# Fitting a minibinder to an ABM domain

How does a small helical protein grip a surface where oily and charged groups sit side by side? This site, on an ABM domain-containing protein from Aeromonadaceae, mixes leucine, proline and phenylalanine with glutamates and a lysine. A binder has to cover the former without stranding the latter away from water.

Target sequence: MIKVIIERHIAEGLEKAYQEKIRALMLQITDRPGFLKGDAYRDVHHPNHFYVISNWENIECWERWQSSPGRQQLLGELAPFMESDEKCTVLALKVSYEAQPAKYARPTQTYSY

Starting binder, 93 residues: NEGEFNEFLLMLKRNEAMKIPEFGDDFLGAVAFMISIKVHSFSPEEQEEADSLMKQLVRQVKEYESKPPGERGAPESKIKSIMAQIIKILRAN

Co-folded model of the target and the binder:
């Protein structure tokens, strides 16, 4: 499993228009082979800095999307809103840690995840 | 599409007819959107030019907004020049 982090710096004043545009474009990814999840974030302290964080089954699935005509088209459509090129970081899962159950929660059954 | 481009031209005509044109975030968003829907028809040279013009447009609209109405002549003139070049690319595609 891999995680992809995309950082985009949007021109000041284009944040609302970017959000409208990206919402429509993100629907193209949900049907892609190996796509698992995607979340969109905005930097709390920099309202023109946006992130897309996605999970993929493997790097081959991501690279197939990344090199696709569909992704190149998406990048072309986003370019008018952007101050600069996006930054893309691709991460392999090494280890996971989960929060402990609340210390004072009622006694409960085994968790299943 | 042709209908969205015609609405965009009508917006520009109204904005130009205003005694004090409204250049702000809604204007910038409309221009960026129009480029985004036509960009697949652009040549590589037109894409590069449109990217440069869009960045210049953002700067000039910020300059325009930062000034009192009586001091907006210079950025307004630059906005109009930039828009003429953007419209030329959009009409060709």
């Amino acid at each position: 499993m891999i995680k992809v982090i995309i950082e985009r710096h949007i021109a000041e004043g284009l944040e609302k228009a970017y959000q409208e545009k990206i919402r429509a474009l993100m629907l193209q990814i949900t049907d892609r082979p190996g796509f698992l999840k995607g979340d969109a974030y905005r930097d709390v302290h920099h309202p023109n800095h946006f992130y897309v964080i996605s999970n993929w089954e493997n790097i081959e699935c991501w690279e197939r999307w990344q090199s696709s005509p569909g992704r190149q088209q998406l990048l072309g459509e986003l370019a008018p809103f952007m101050e600069s090129d996006e930054k893309c970081t691709v991460l392999a899962l090494k280890v996971s840690y989960e929060a402990q159950p609340a210390k004072y929660a009622r006694p409960t059954q085994t968790y299943s995840y | 599409n042709e209908g969205e481009f015609n609405e965009f031209l009508l917006m520009l005509k109204r904005n130009e007819a205003m005694k004090i044109p409204e250049f702000g975030d809604d204007f910038l968003g409309a221009v960026a959107f129009m480029i985004s829907i036509k960009v697949h028809s652009f040549s590589p040279e037109e894409q590069e030019e449109a990217d440069s013009l869009m960045k210049q447009l953002v700067r000039q609209v910020k300059e325009y907004e930062s000034k009192p109405p009586g001091e907006r002549g210079a950025p307004e003139s630059k906005i109009k020049s930039i828009m003429a070049q953007i419209i030329k690319i959009l009409r060709a595609n």

Every structure and binding outcome here is computed, and none is measured. The binder meets the target with its second and third helices. Each variant is compared with the parent sequence, meaning the best design so far.

## 1. Position 40

Mutating histidine 40 to asparagine, in helix 2, is predicted to tighten binding. Asparagine keeps histidine's hydrogen bond to target Glu77 and its contact with Gln73, but no longer packs against the glutamate. Binder Ser36 also gains contact with target Phe81, so the smaller side chain may let the helix settle. This variant becomes the parent sequence.

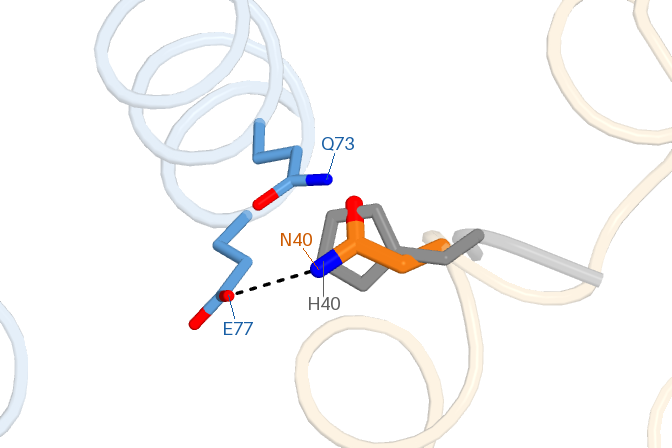
Histidine 40 to asparagine beside Gln73 and Glu77, with the old side chain gray, the new one orange and target residues blue. Here and below, any dashes link polar atoms that lie close in one sampled model; some don't hold up in repeat predictions, and the text doesn't count them.

## 2. Positions 36, 37 and 40

Serine 36 to proline, isoleucine 37 to phenylalanine and asparagine 40 to glutamine are strongly disfavored by the calculation. No reliable complex emerges. In the parent, Ser36 hydrogen-bonds to target Lys21, which Ile37 only grazes. Proline would remove that bond and could distort helix 2, though the other mutations may contribute.

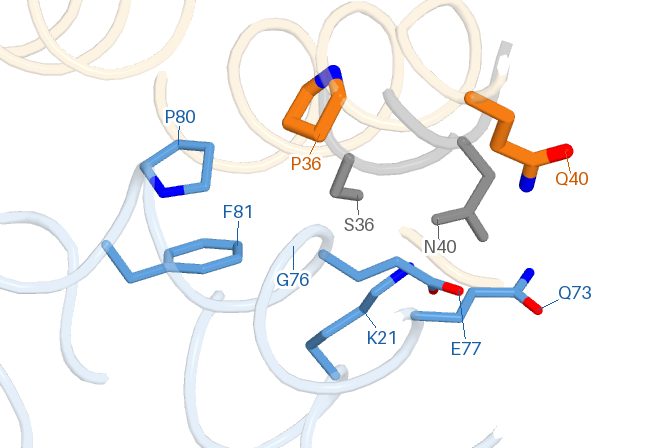
Proline 36 and glutamine 40 with target Lys21, Gln73, Glu77 and Phe81.

## 3. Positions 33, 36 and 54

With phenylalanine 33 to methionine, serine 36 to alanine and methionine 54 to lysine, predicted binding is far weaker. The binder's placement becomes uncertain. Phe33 and Ser36 both meet target Lys21 in the parent, while Met54 rests on Pro80. Losing the serine hydroxyl and putting charge against proline are both plausible costs.

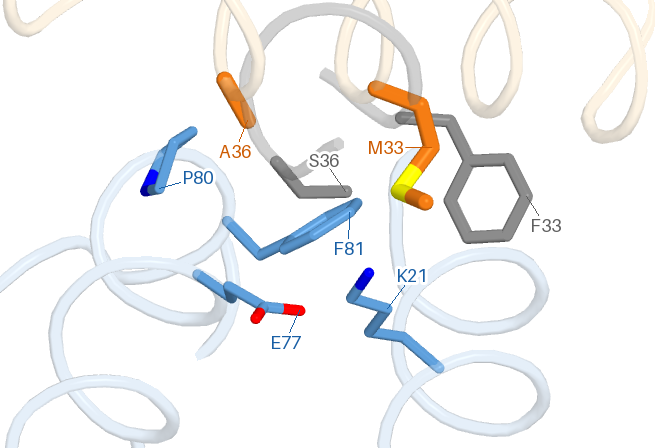
Alanine 36 and methionine 33 with target Lys21, Glu77, Pro80 and Phe81.

## 4. Positions 25, 32 and 58

Aspartate 25 to glutamine, alanine 32 to proline and valine 58 to leucine are predicted to destabilize the complex severely. The originals touch target Gly13, the Leu14–Pro80–Phe81 patch and Ala11, respectively. Without a trustworthy pose, a proline disrupting helix 2 is only the leading suspect.

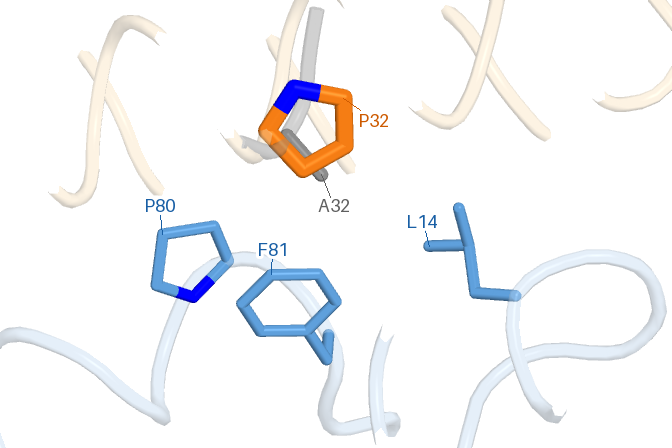
Alanine 32 to proline, overlaid on the parent pose, near target Leu14, Pro80 and Phe81.

## 5. Position 32

Changing alanine 32 to aspartate makes the modelled interaction much weaker. Alanine's methyl group nestles among target Leu14, Pro80 and Phe81, whereas the variant finds no convincing fit. A carboxylate here would probably shed its water with no polar partner to compensate.

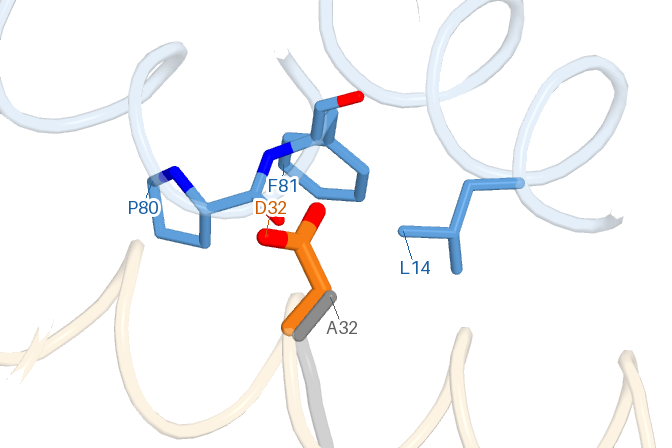
Alanine 32 to aspartate, overlaid on the parent pose, near target Leu14, Pro80 and Phe81.

## 6. Positions 25, 28 and 33

A variant combining aspartate 25 to histidine, leucine 28 to lysine and phenylalanine 33 to glutamate is predicted to bind far worse. The parent's contacts with target Gly13, Leu14 and Lys21 give way to an unresolved arrangement. Glutamate might seem a partner for Lys21, but this combination swaps two hydrophobic contact residues for charges, which may explain the loss.

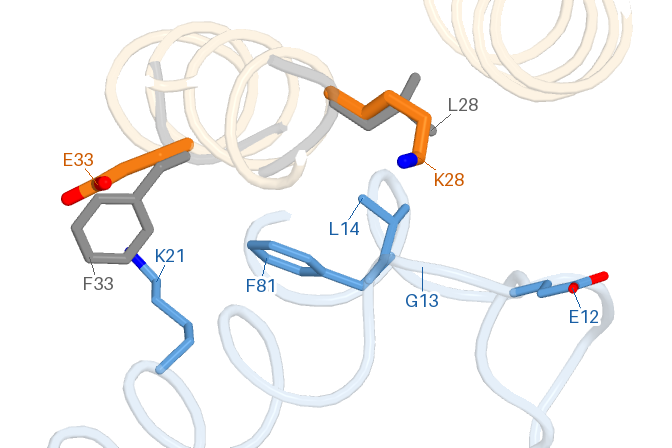
Lysine 28 and glutamate 33 with target Glu12, Gly13, Leu14, Lys21 and Phe81.

## 7. Position 33

Phenylalanine 33 to tyrosine is predicted to bind more weakly. Phenylalanine lies against target Lys21, while tyrosine loses that contact and only brushes Phe81. The added hydroxyl apparently makes the ring harder to accommodate.

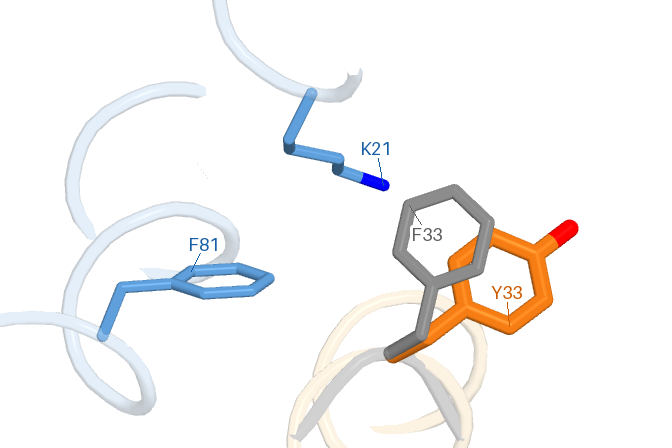
Phenylalanine 33 to tyrosine near target Lys21 and Phe81.

## 8. Positions 29 and 39

The calculation heavily disfavors glycine 29 to lysine paired with valine 39 to proline. It cannot place the binder with confidence. Gly29 lies just within reach of target Leu14 and Ala17, where lysine could crowd the interface. Val39 covers target Gly76 and Glu77, and proline there could bend helix 2.

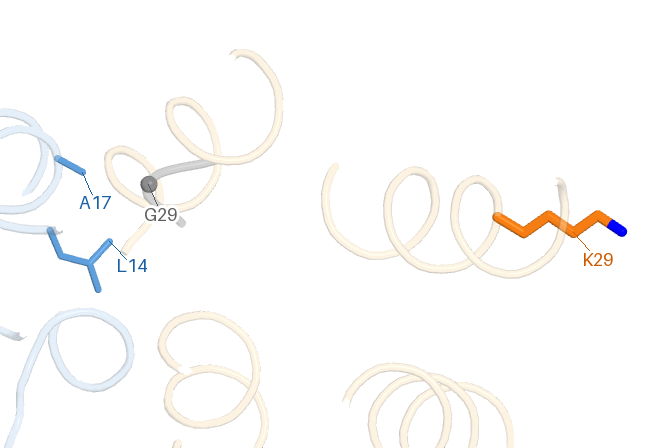
Glycine 29 to lysine, overlaid on the parent pose, near target Leu14 and Ala17.

## 9. Positions 28, 55 and 62

Predicted binding falls sharply with leucine 28 to glutamate, lysine 55 to phenylalanine and lysine 62 to serine. No dependable docking remains. Glutamate would bring charge to target Leu14, and serine cannot keep Lys62's salt bridge to target Glu12. Lys55 only skims target Met82 and Glu83, so its role is less clear.

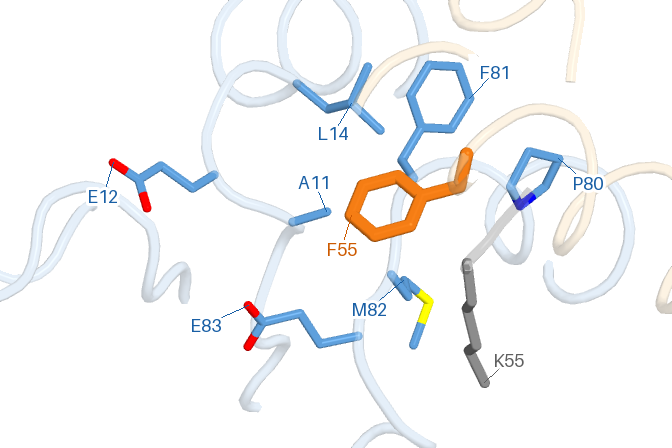
Lysine 55 to phenylalanine, overlaid on the parent pose, with target residues including Met82 and Glu83.

## 10. Positions 28, 36 and 62

Leucine 28 to phenylalanine, serine 36 to glycine and lysine 62 to arginine greatly weaken the modelled interaction. The pose is again uncertain. Phenylalanine stays hydrophobic for target Leu14 and arginine stays positive for Glu12, but both are bulkier. Glycine forfeits the hydrogen bond to target Lys21 and may loosen the helix. These effects cannot be separated.

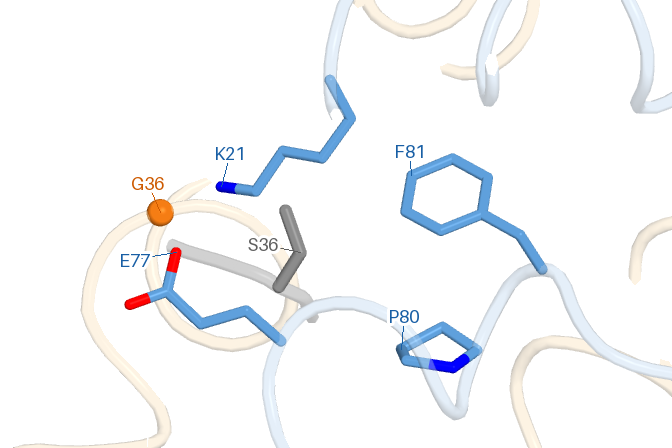
Serine 36 to glycine, overlaid on the parent pose, near target Lys21, Glu77, Pro80 and Phe81.

## 11. Position 25

Replacing aspartate 25 with tryptophan is predicted to make binding much worse. Both side chains lie against target Gly13, so the contacts do not explain the drop. A large ring may simply suit this end of helix 2 poorly.

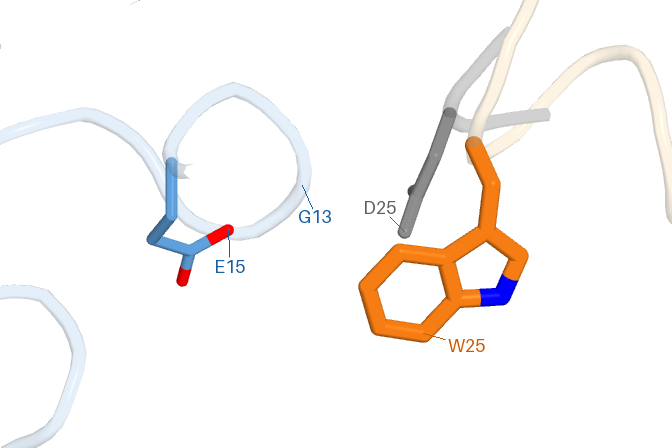
Aspartate 25 to tryptophan near target Gly13 and Glu15.

## 12. Positions 28 and 32

Together, leucine 28 to valine and alanine 32 to glutamate are predicted to destabilize the complex greatly. No credible binding geometry results. Valine shortens the reach toward target Leu14, while glutamate aims charge at the patch around Phe81, echoing the aspartate in variant 5.

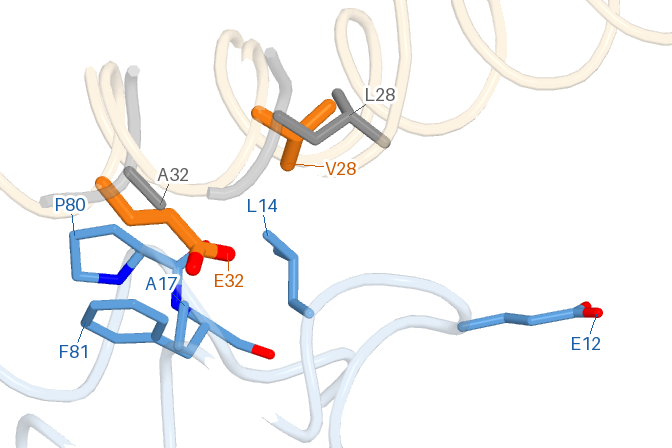
Glutamate 32 and valine 28, overlaid on the parent pose, near target Leu14, Pro80 and Phe81.

## 13. Positions 39 and 51

Valine 39 to isoleucine with aspartate 51 to leucine is predicted to bind better. Isoleucine retains valine's contact with target Gly76 but loses Glu77. In helix 3, aspartate hardly reaches target Ala79, whereas leucine covers both Ala79 and Pro80.

Elsewhere, binder Asn40 hydrogen-bonds to the backbone of target Gln73, Met54 reaches target Leu14, and Ala32 leaves target Pro80. Broader hydrophobic cover is a plausible explanation, though neither mutation is tested alone. Both enter the parent sequence.

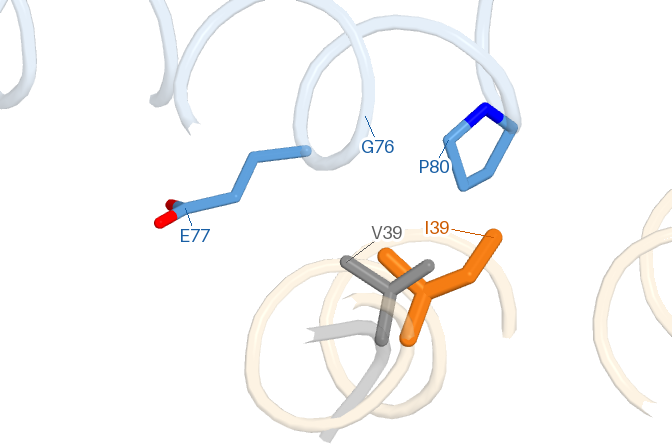
Valine 39 to isoleucine near target Gly76, Glu77 and Pro80.

## 14. Positions 23, 33 and 84

The calculation favors phenylalanine 23 to tyrosine, phenylalanine 33 to leucine and alanine 84 to aspartate as a set. Positions 23, in a loop, and 84, in helix 4, make no lasting target contact before or after. Phe33 by now only grazes target Phe81, but leucine fits against Ala17, Lys21 and Phe81. Binder Ser36 adds a hydrogen bond to the backbone of target Glu77. Leucine's shape may be responsible, although the other mutations could act indirectly. All three are carried forward.

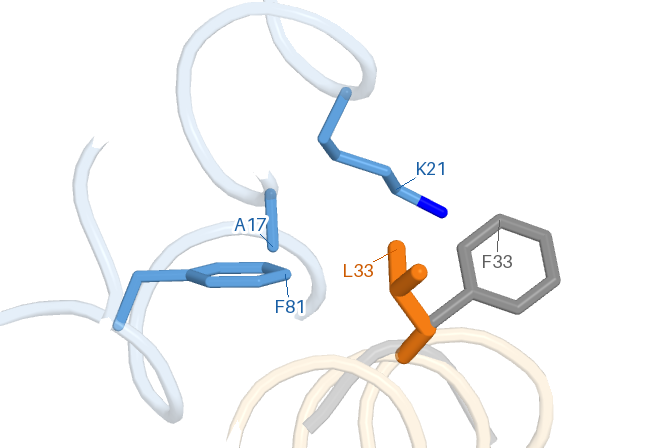
Phenylalanine 33 to leucine among target Ala17, Lys21 and Phe81.

## 15. Positions 12, 31 and 47

Leucine 12 to valine, valine 31 to threonine and glutamine 47 to arginine leave predicted binding essentially unchanged. None of the originals steadily touches the target, and among the replacements only arginine brushes it, at Gly76 and Ala79. The parent sequence stays.

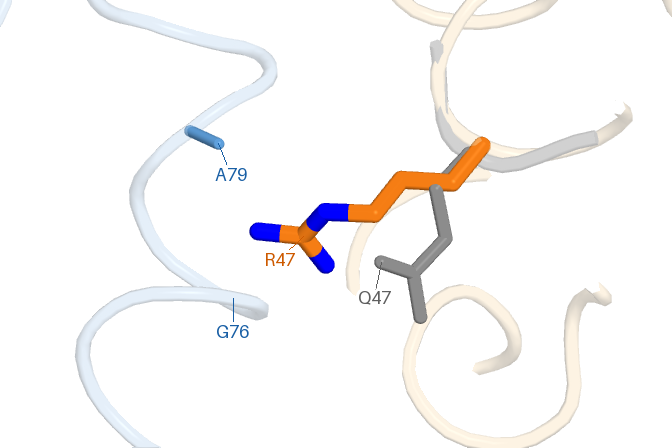
Glutamine 47 to arginine near target Gly76 and Ala79.

## 16. Positions 51, 54 and 62

The modelled interaction gets far weaker with leucine 51 to histidine, methionine 54 to lysine and lysine 62 to alanine. The complex has no well-defined arrangement. Polar groups replace the cover over target Ala79, Pro80 and Leu14, and the salt bridge to Glu12 is no longer possible. Any of these could matter.

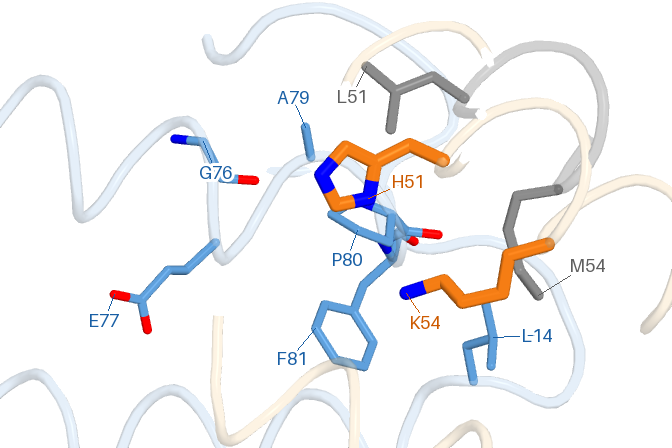
Histidine 51 and lysine 54, overlaid on the parent pose, near target Leu14, Ala79 and Pro80.

## 17. Positions 25 and 33

Aspartate 25 to serine with leucine 33 to phenylalanine is predicted to bind about as well as the parent. Serine stays against target Gly13 and adds a hydrogen bond to its backbone. Phenylalanine gives up leucine's packing, merely skimming target Phe81. Binder Ser36 loses its bond to the backbone of target Glu77, and Met54 loses target Leu14. Gains and losses may cancel, and the parent is retained.

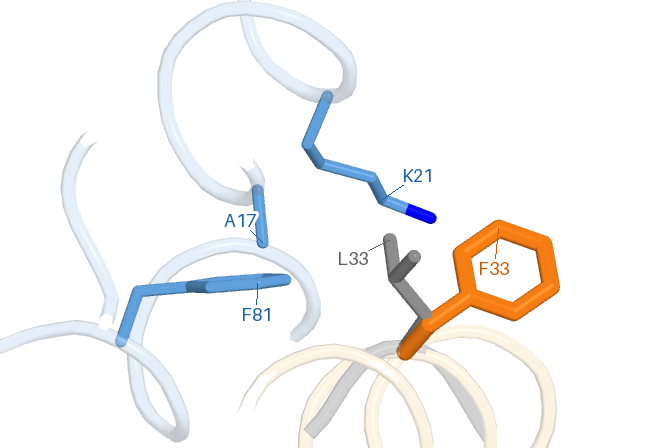
Leucine 33 to phenylalanine near target Ala17, Lys21 and Phe81.

## What this target wants

The best design is variant 14, which also carries the mutations of variants 1 and 13. It is predicted to bind far better than the starting binder, with a confidently modelled interface.

Final sequence: NEGEFNEFLLMLKRNEAMKIPEYGDDFLGAVALMISIKINSFSPEEQEEALSLMKQLVRQVKEYESKPPGERGAPESKIKSIMDQIIKILRAN

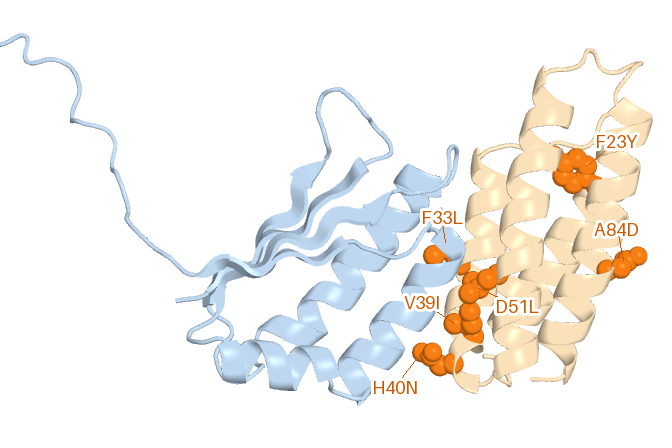
The final complex, with the target pale blue, the binder pale orange and side chains that differ from the start as orange spheres.

The predictions favor hydrophobic cover over target Leu14, Pro80 and Phe81, supplied by a small Ala32 together with Leu28, Leu33, Ile35, Leu51 and Met54. Binder Ile39 and Val58 extend that cover to target Gly76 and Ala11.

Around it, the favored design places polar partners. Binder Ser36 hydrogen-bonds to target Lys21 and the Glu77 backbone, while Asn40 and Lys55 bond to the backbones of target Gln73 and Glu83, respectively. Binder Lys62 forms a salt bridge with target Glu12. Position 25 appears to suit a small polar side chain.

The calculations argue most directly against aspartate at binder position 32, tryptophan at 25 and tyrosine at 33. Prolines in helix 2, charges at 28 or 54, and replacing Ser36 or Lys62 also look risky, though that evidence comes only from combined mutations.